The target was the GroES protein of a flowering plant (Pentapetalae), a member of the co-chaperonin family that assists protein folding. The site lay along its C-terminal strand and the neighbouring loops, where exposed leucines sit among backbone groups and acidic side chains.

Target sequence: MMKRLIPTFNRILVQRVIQPAKTESGILLPEKASKLNSGKVIAVGPGSRDKDGKLIPVSVKEGDTVLLPEYGGTQVKLGEKEYHLFRDEDVLGTLHED

The starting design, an 88-residue minibinder: STYRVRIEIREGYIPTAQRAMQEALHQARREFGYVLARVEYIRYRPGRGGRIVTFDIYFRDRAVRDRFRRAFEENPLIAEALVRIEAS

Predicted starting complex, target first:
Amino acid sequence: MMKRLIPTFNRILVQRVIQPAKTESGILLPEKASKLNSGKVIAVGPGSRDKDGKLIPVSVKEGDTVLLPEYGGTQVKLGEKEYHLFRDEDVLGTLHED
Amino acid sequence: STYRVRIEIREGYIPTAQRAMQEALHQARREFGYVLARVEYIRYRPGRGGRIVTFDIYFRDRAVRDRFRRAFEENPLIAEALVRIEAS
């Protein structure tokens, strides 16, 4: 039985992917030293309204991988898992690989 | 009606480049009051001193793209990291 959080406005629920390989002492592991700060979008809000009242939907969708700022977001625990709420404008964009 | 910036970064500087991109986006948002950047493309290729990572960043407004490019390119934090930057 899993809890679901449905973000409001232009917020997105993100689960950070494996962070750059860095111990609490700050030592970087070679194979992961260059990884981006990213997360997987778990849920998205309906969007926000502009000054004219027009709905601007969230620009990312569930399943997308997004670039995250180094700091920020609101930490949320759902069961044993940790997630973060960001506003869609606080992420840089979606990630794609060759 | 999309405007691209292609940025090539030495792989070891990806976190620094990510910070510089976010700062450049923030500067563009202050000036224009709107901006969604879309980073749809990351490529790795071999280069001198390690792999080179390519970011393609798309904007819907040319003026916003140009402001982002200038802010990113002029950021002193990426001077050692930046291999190439192109707009199209």

Every structure and binding outcome described here was predicted by computation, and none was measured.

At the start, the binder's first helix supplied most of the interface. Its Gln18 hydrogen-bonded to the backbone of target Asn37 and Leu68, its Arg19 formed a salt bridge with target Glu70, and its Met21 and Leu25 rested on target Leu92. Each candidate was made from the best design so far, the parent sequence, and compared with it. All replacements were in the binder.

The first candidate changed glutamine 18 to tyrosine and arginine 43 to asparagine, and predicted affinity was lower. No reliable pose emerged. Arg43 had only grazed target Asp98, so the likelier cost was losing the glutamine's hydrogen bonds.

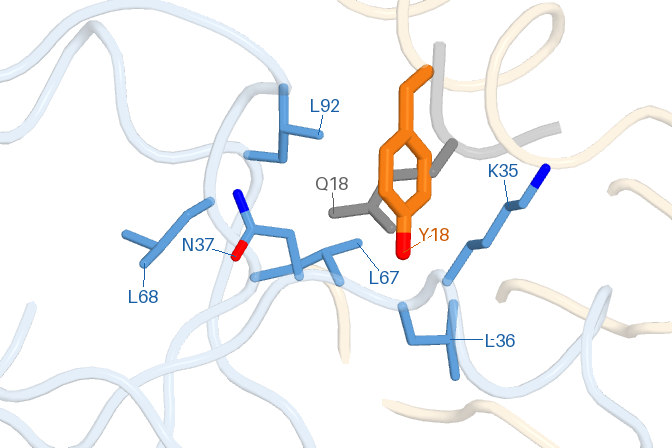
Glutamine 18 (gray) to tyrosine (orange), with target residues including Asn37, Leu68 and Leu92 in blue. These views use one predicted model apiece and draw its polar contacts as dashes; the description keeps to bonds found in a majority of the models.

Changing glutamine 18 to arginine alone reduced predicted binding. The new contacts were uncertain, but although arginine can donate hydrogen bonds, it is longer and charged, and probably could not meet the target backbone as the neutral amide had.

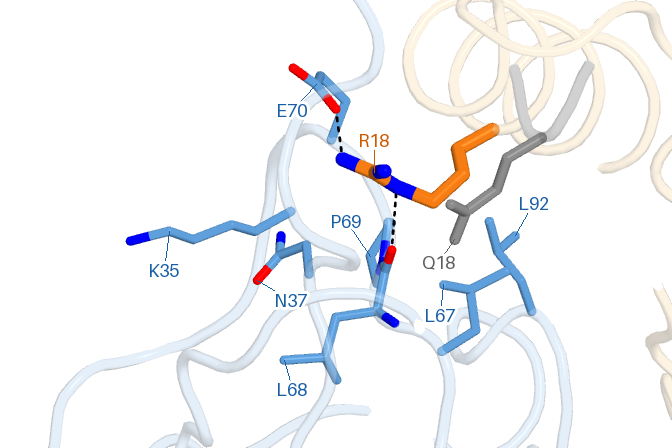
Glutamine 18 to arginine, near target Asn37, Leu68 and Glu70.

With leucine 36 to methionine, predicted binding was essentially unchanged. The leucine had just brushed target Ser59, and the methionine could not be placed with confidence. The parent sequence stayed.

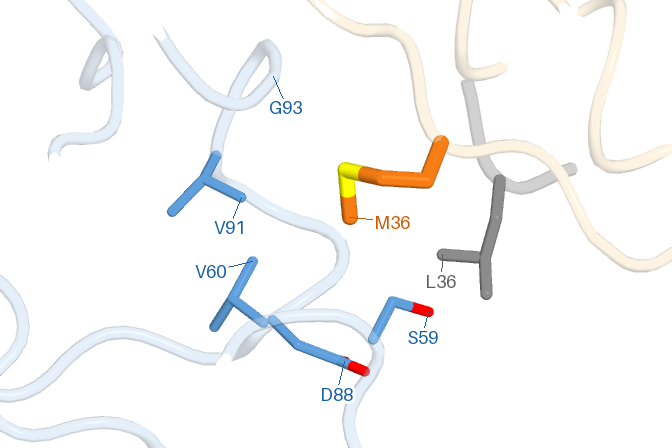
Leucine 36 to methionine, near target Ser59, Val91 and Gly93.

Glutamine 18 to methionine, paired with arginine 43 to glycine, gave lower predicted affinity. The pose was unresolved. Methionine is close to glutamine in size but lacks its amide, and glycine may also have loosened the binder's third strand.

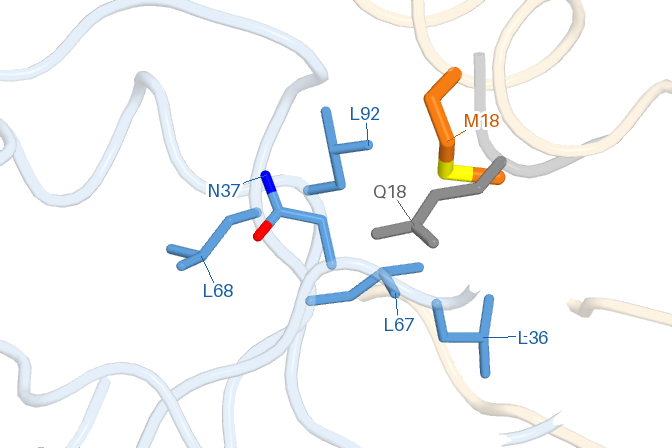
Glutamine 18 to methionine, beside target Asn37, Leu67 and Leu68.

The next candidate combined methionine 21 to histidine, leucine 25 to phenylalanine and glutamate 40 to arginine. Predicted binding stayed about the same, and it was not kept. The old residues at 21 and 25 had touched target Leu92, and Glu40 had touched target His96, but without a dependable new pose the contacts could not explain the result.

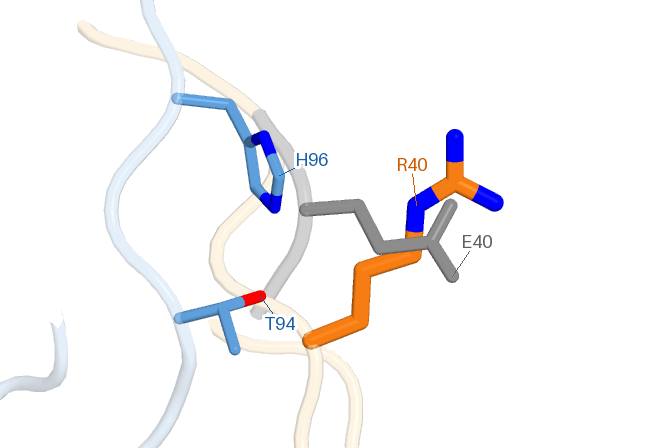
Glutamate 40 to arginine, beside target Thr94 and His96.

Leucine 36 to methionine, valine 39 to isoleucine and glutamate 40 to arginine together improved predicted binding, and all were carried forward. Met36 settled against target Val91 and Gly93. Where Val39 had touched target Leu67 and Leu92, Ile39 lay on Leu67 and Leu95, and its backbone hydrogen-bonded to that of target Thr94 and His96, as strands do in a sheet. Position 40 moved from target His96 to Asp98, an acidic neighbour that should suit arginine. The strand pairing plausibly drove the gain. Only Ile39 had not already appeared in a neutral candidate, but it was not tested alone.

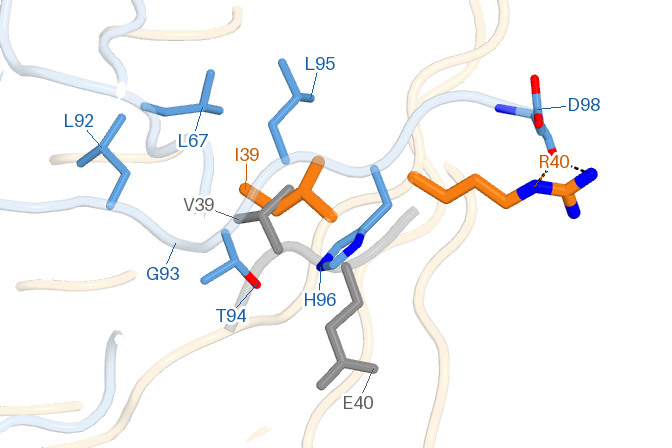
Valine 39 to isoleucine and glutamate 40 to arginine, with target Leu67, Thr94, Leu95, His96 and Asp98.

After isoleucine 14 to serine and tyrosine 34 to isoleucine, predicted affinity was far lower. Ile14 had leaned on target Ser34 and Leu36, while binder Tyr34 had hydrogen-bonded to target Ser59 and lain against Asp88 and Glu89. The candidate had no trustworthy pose, perhaps because separate supports were removed at once.

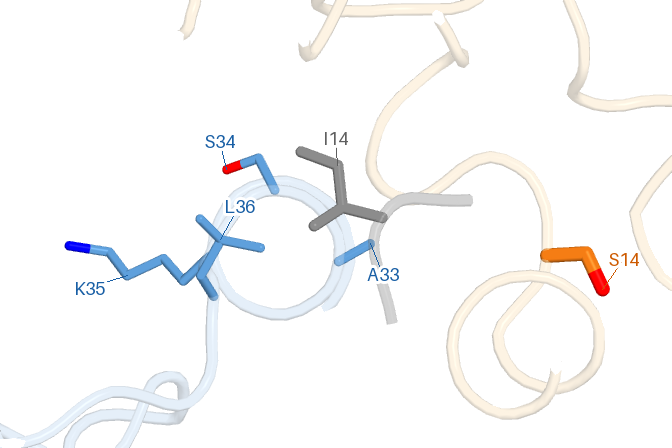
Isoleucine 14 to serine, overlaid on the parent's pose near target Ser34 and Leu36.

Glutamate 11 to valine with glutamine 18 to methionine reduced predicted binding. Val11 gave up the contact with target Ser34 and scarcely reached Ala33. Met18 found target Leu67 and Leu92 but lost the hydrogen bonds to the target backbone. Hydrophobic contact seemed a poor exchange for them, though the change at 11 may have contributed.

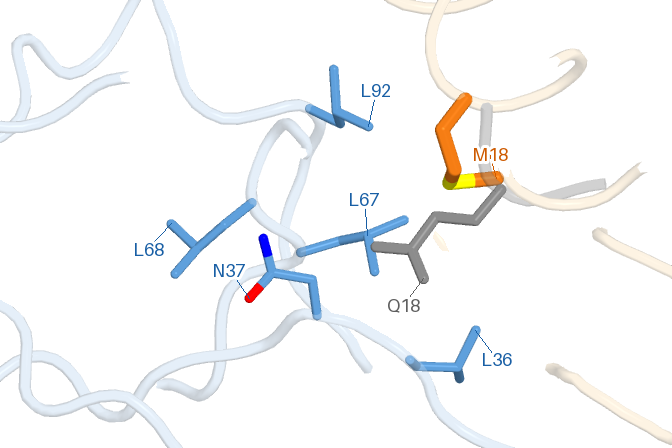
Glutamine 18 to methionine, among target Asn37, Leu67, Leu68 and Leu92.

Methionine 36 to isoleucine and tyrosine 41 to phenylalanine came next, and predicted affinity fell. The branched Ile36 did not hold on to target Val91 and Gly93. Tyr41 had hydrogen-bonded to the backbone of target Ser34, paired with the backbone of His96, and touched Leu36, Leu95 and Glu97, whereas Phe41 merely skimmed His96. Either loss could have been responsible.

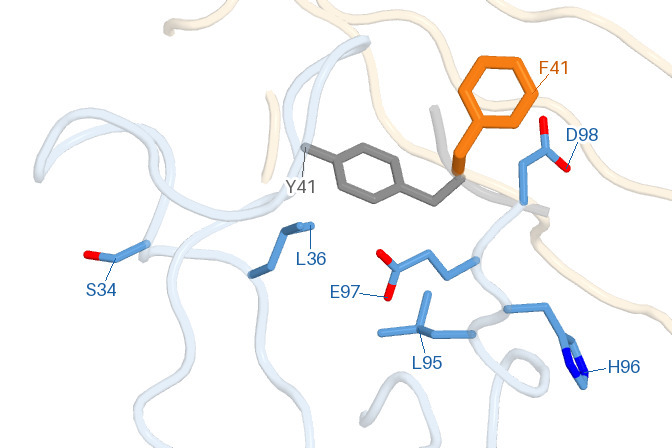
Tyrosine 41 to phenylalanine, with target Ser34, Leu36, Leu95 and His96.

Changing arginine 38 to serine and arginine 40 to leucine lowered predicted affinity. The arginines had rested on target His96 and Asp98 respectively, but Ser38 found no stable partner and Leu40 hardly reached His96. The binder also shifted. Long, positively charged side chains probably suited the target's acidic tail better.

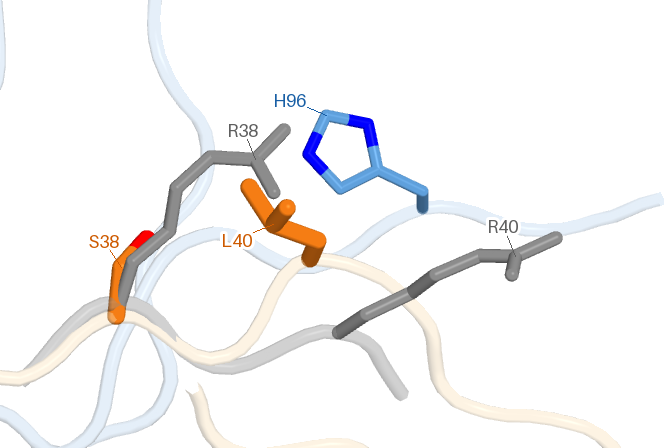
Arginine 38 to serine and arginine 40 to leucine near target His96, with the parent overlaid on the new pose.

For proline 15 to glycine with arginine 38 to lysine, predicted binding was reduced. Lys38 kept the contact with target His96, while Gly15 lost the one with target Ala33. The binder moved, and its Ala37 no longer paired with the backbone of target Thr94. A more flexible first helix was one possible cause, though the lysine could not be excluded.

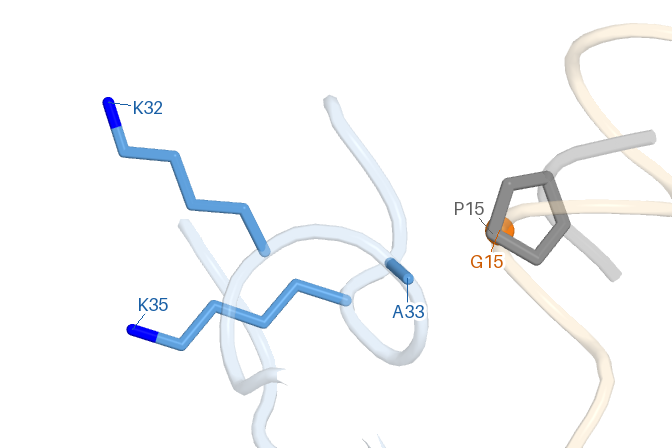
Proline 15 to glycine, near target Lys32, Ala33 and Lys35.

A candidate carrying histidine 26 to asparagine and methionine 36 to threonine had lower predicted affinity. Its placement was uncertain. Since His26 had made only glancing contact with target Glu89, the simpler reading was that threonine was too short to replace methionine against target Val91 and Gly93.

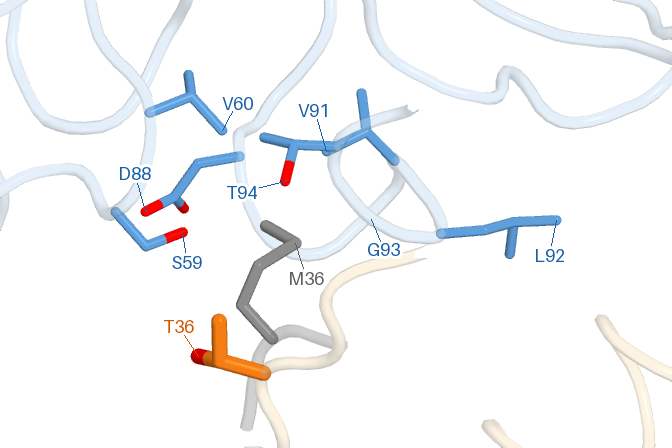
Methionine 36 to threonine, with target Ser59, Val60, Val91 and Gly93.

Alanine 37 to proline, on its own, improved predicted binding and entered the parent sequence. Proline kept alanine's backbone hydrogen bond with target Thr94 and added packing against Leu92 and Gly93. Its ring may also have stiffened the loop leading into the pairing strand. The gain came even though binder residues 11, 14 and 15 lost contacts with target Ala33 and Ser34.

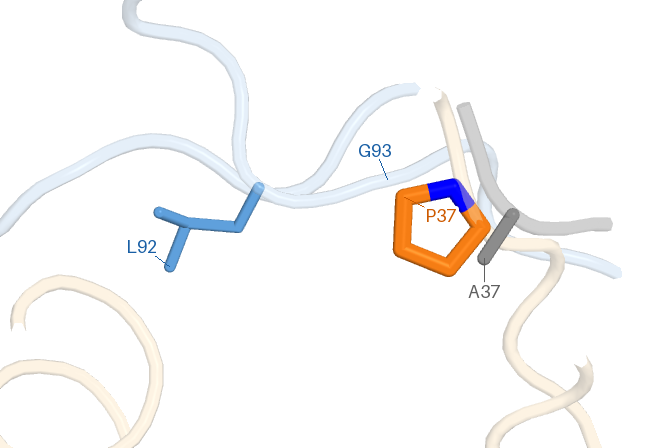
Alanine 37 to proline, beside target Leu92 and Gly93.

With tyrosine 41 to phenylalanine and isoleucine 42 to proline, predicted affinity was higher, and both were kept. In this parent, Tyr41 had only brushed target His96 and Ile42 had no consistent partner. Phe41 now lay against target Gln19, Leu95, His96 and Glu97 and paired with the His96 backbone, while Pro42 met target Leu36. Phenylalanine had made little contact in its earlier setting, so the prolines at 37 and 42 may have helped to position it.

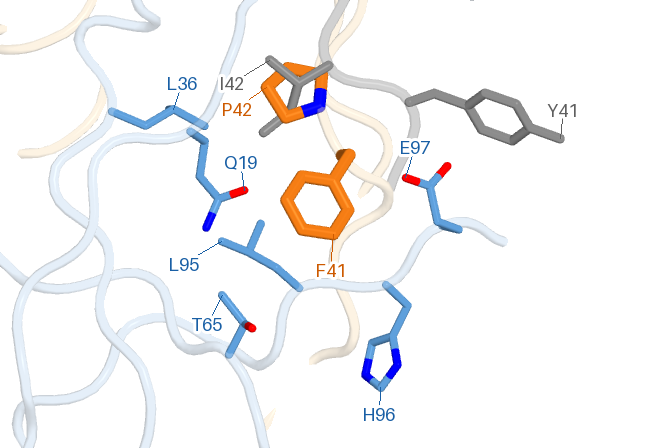
Tyrosine 41 to phenylalanine and isoleucine 42 to proline near target Gln19, Leu36, Leu95 and His96, with the parent overlaid on the new pose.

Proline 37 to isoleucine together with phenylalanine 55 to arginine gave lower predicted affinity. Ile37 still paired with the backbone of target Thr94 but no longer rested on Leu92 and Gly93. Phe55 had sat against target Leu36, whereas Arg55 made only slight contact with Leu36, Leu67 and Leu95. A charge among these leucines was probably unwelcome, though its cost could not be separated from that of losing the proline.

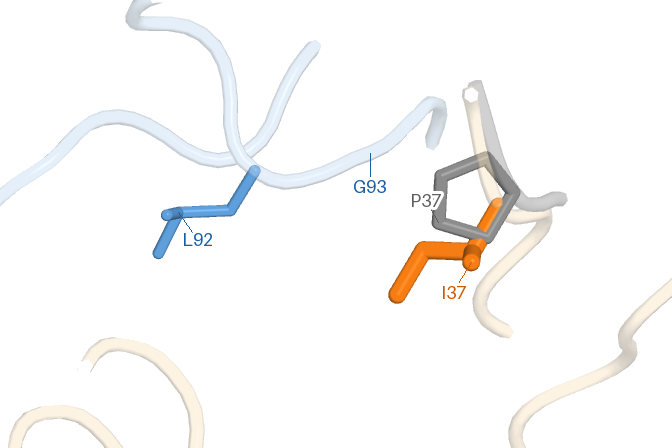
Proline 37 to isoleucine, beside target Leu92 and Gly93.

Tyrosine 34 to proline with phenylalanine 41 to leucine improved predicted binding, and both were retained. Pro34 gave up the hydrogen bond to target Ser59 and only grazed Ile56. Leu41 preserved the backbone pairing with target His96 and the packing on Gln19, Leu95 and Glu97, so an aromatic ring seemed unnecessary. Elsewhere, binder Arg45 reached target Glu24, and binder Gln18 gained contact with target Leu92 while losing its hydrogen bond to Asn37. These mixed changes did not clearly explain the gain.

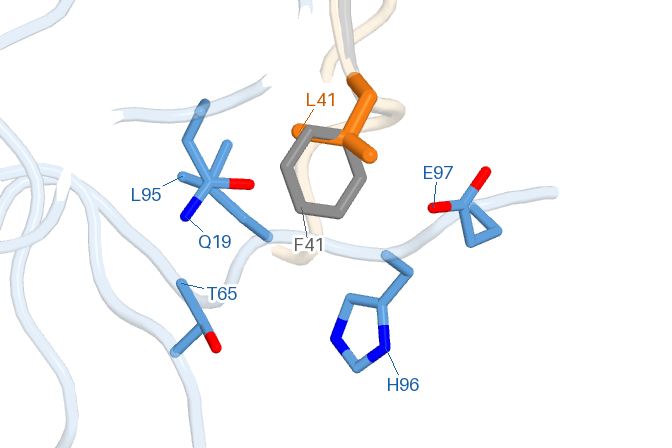
Phenylalanine 41 to leucine, with target Gln19, Leu95, His96 and Glu97.

That candidate was the best overall, with a confidently modelled interface and far higher predicted affinity than the start. It differed from the starting design by Pro34, Met36, Pro37, Ile39, Arg40, Leu41 and Pro42.

Final sequence: STYRVRIEIREGYIPTAQRAMQEALHQARREFGPVMPRIRLPRYRPGRGGRIVTFDIYFRDRAVRDRFRRAFEENPLIAEALVRIEAS

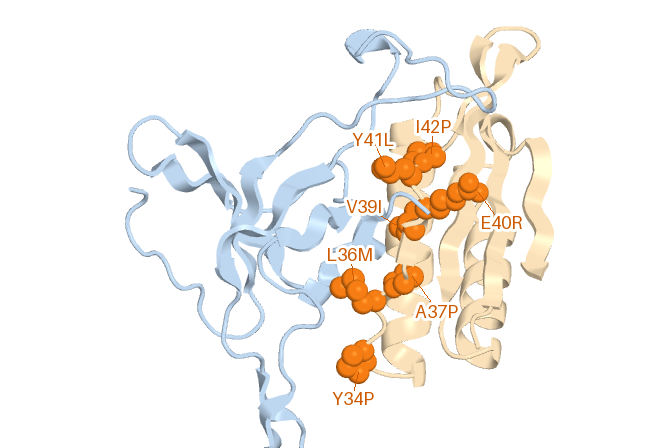
The final complex, with the target in pale blue, the binder in pale orange and the side chains that differ from the start as orange spheres.

The predictions favored a binder that paired its backbone with the target's C-terminal strand, through binder positions 37, 39 and 41 against target Thr94 and His96. Along that stretch they favored a long, unbranched hydrophobic side chain at 36, proline at 37, and nonpolar residues at 39 and 41 to cover target Leu95, with arginines at 38 and 40 facing target His96 and Asp98. Prolines at 34 and 42 accompanied gains, but of the retained replacements only proline 37 helped in isolation. Further along, binder Tyr44 paired with the backbone of target Lys22 and Glu24, though it was never varied.

On the binder's first helix, the predictions favored glutamine at 18, whose neutral amide reached the target backbone, while binder Arg19 and Arg29 met target Glu70 and Glu89, and binder Leu25 covered target Leu92. They argued against other residues at 18 and, with less certainty because the replacements came in pairs, against serine at 14, glycine at 15, short beta-branched side chains at 36, removing the arginines at 38 and 40, and a charge at 55 among the target's leucines.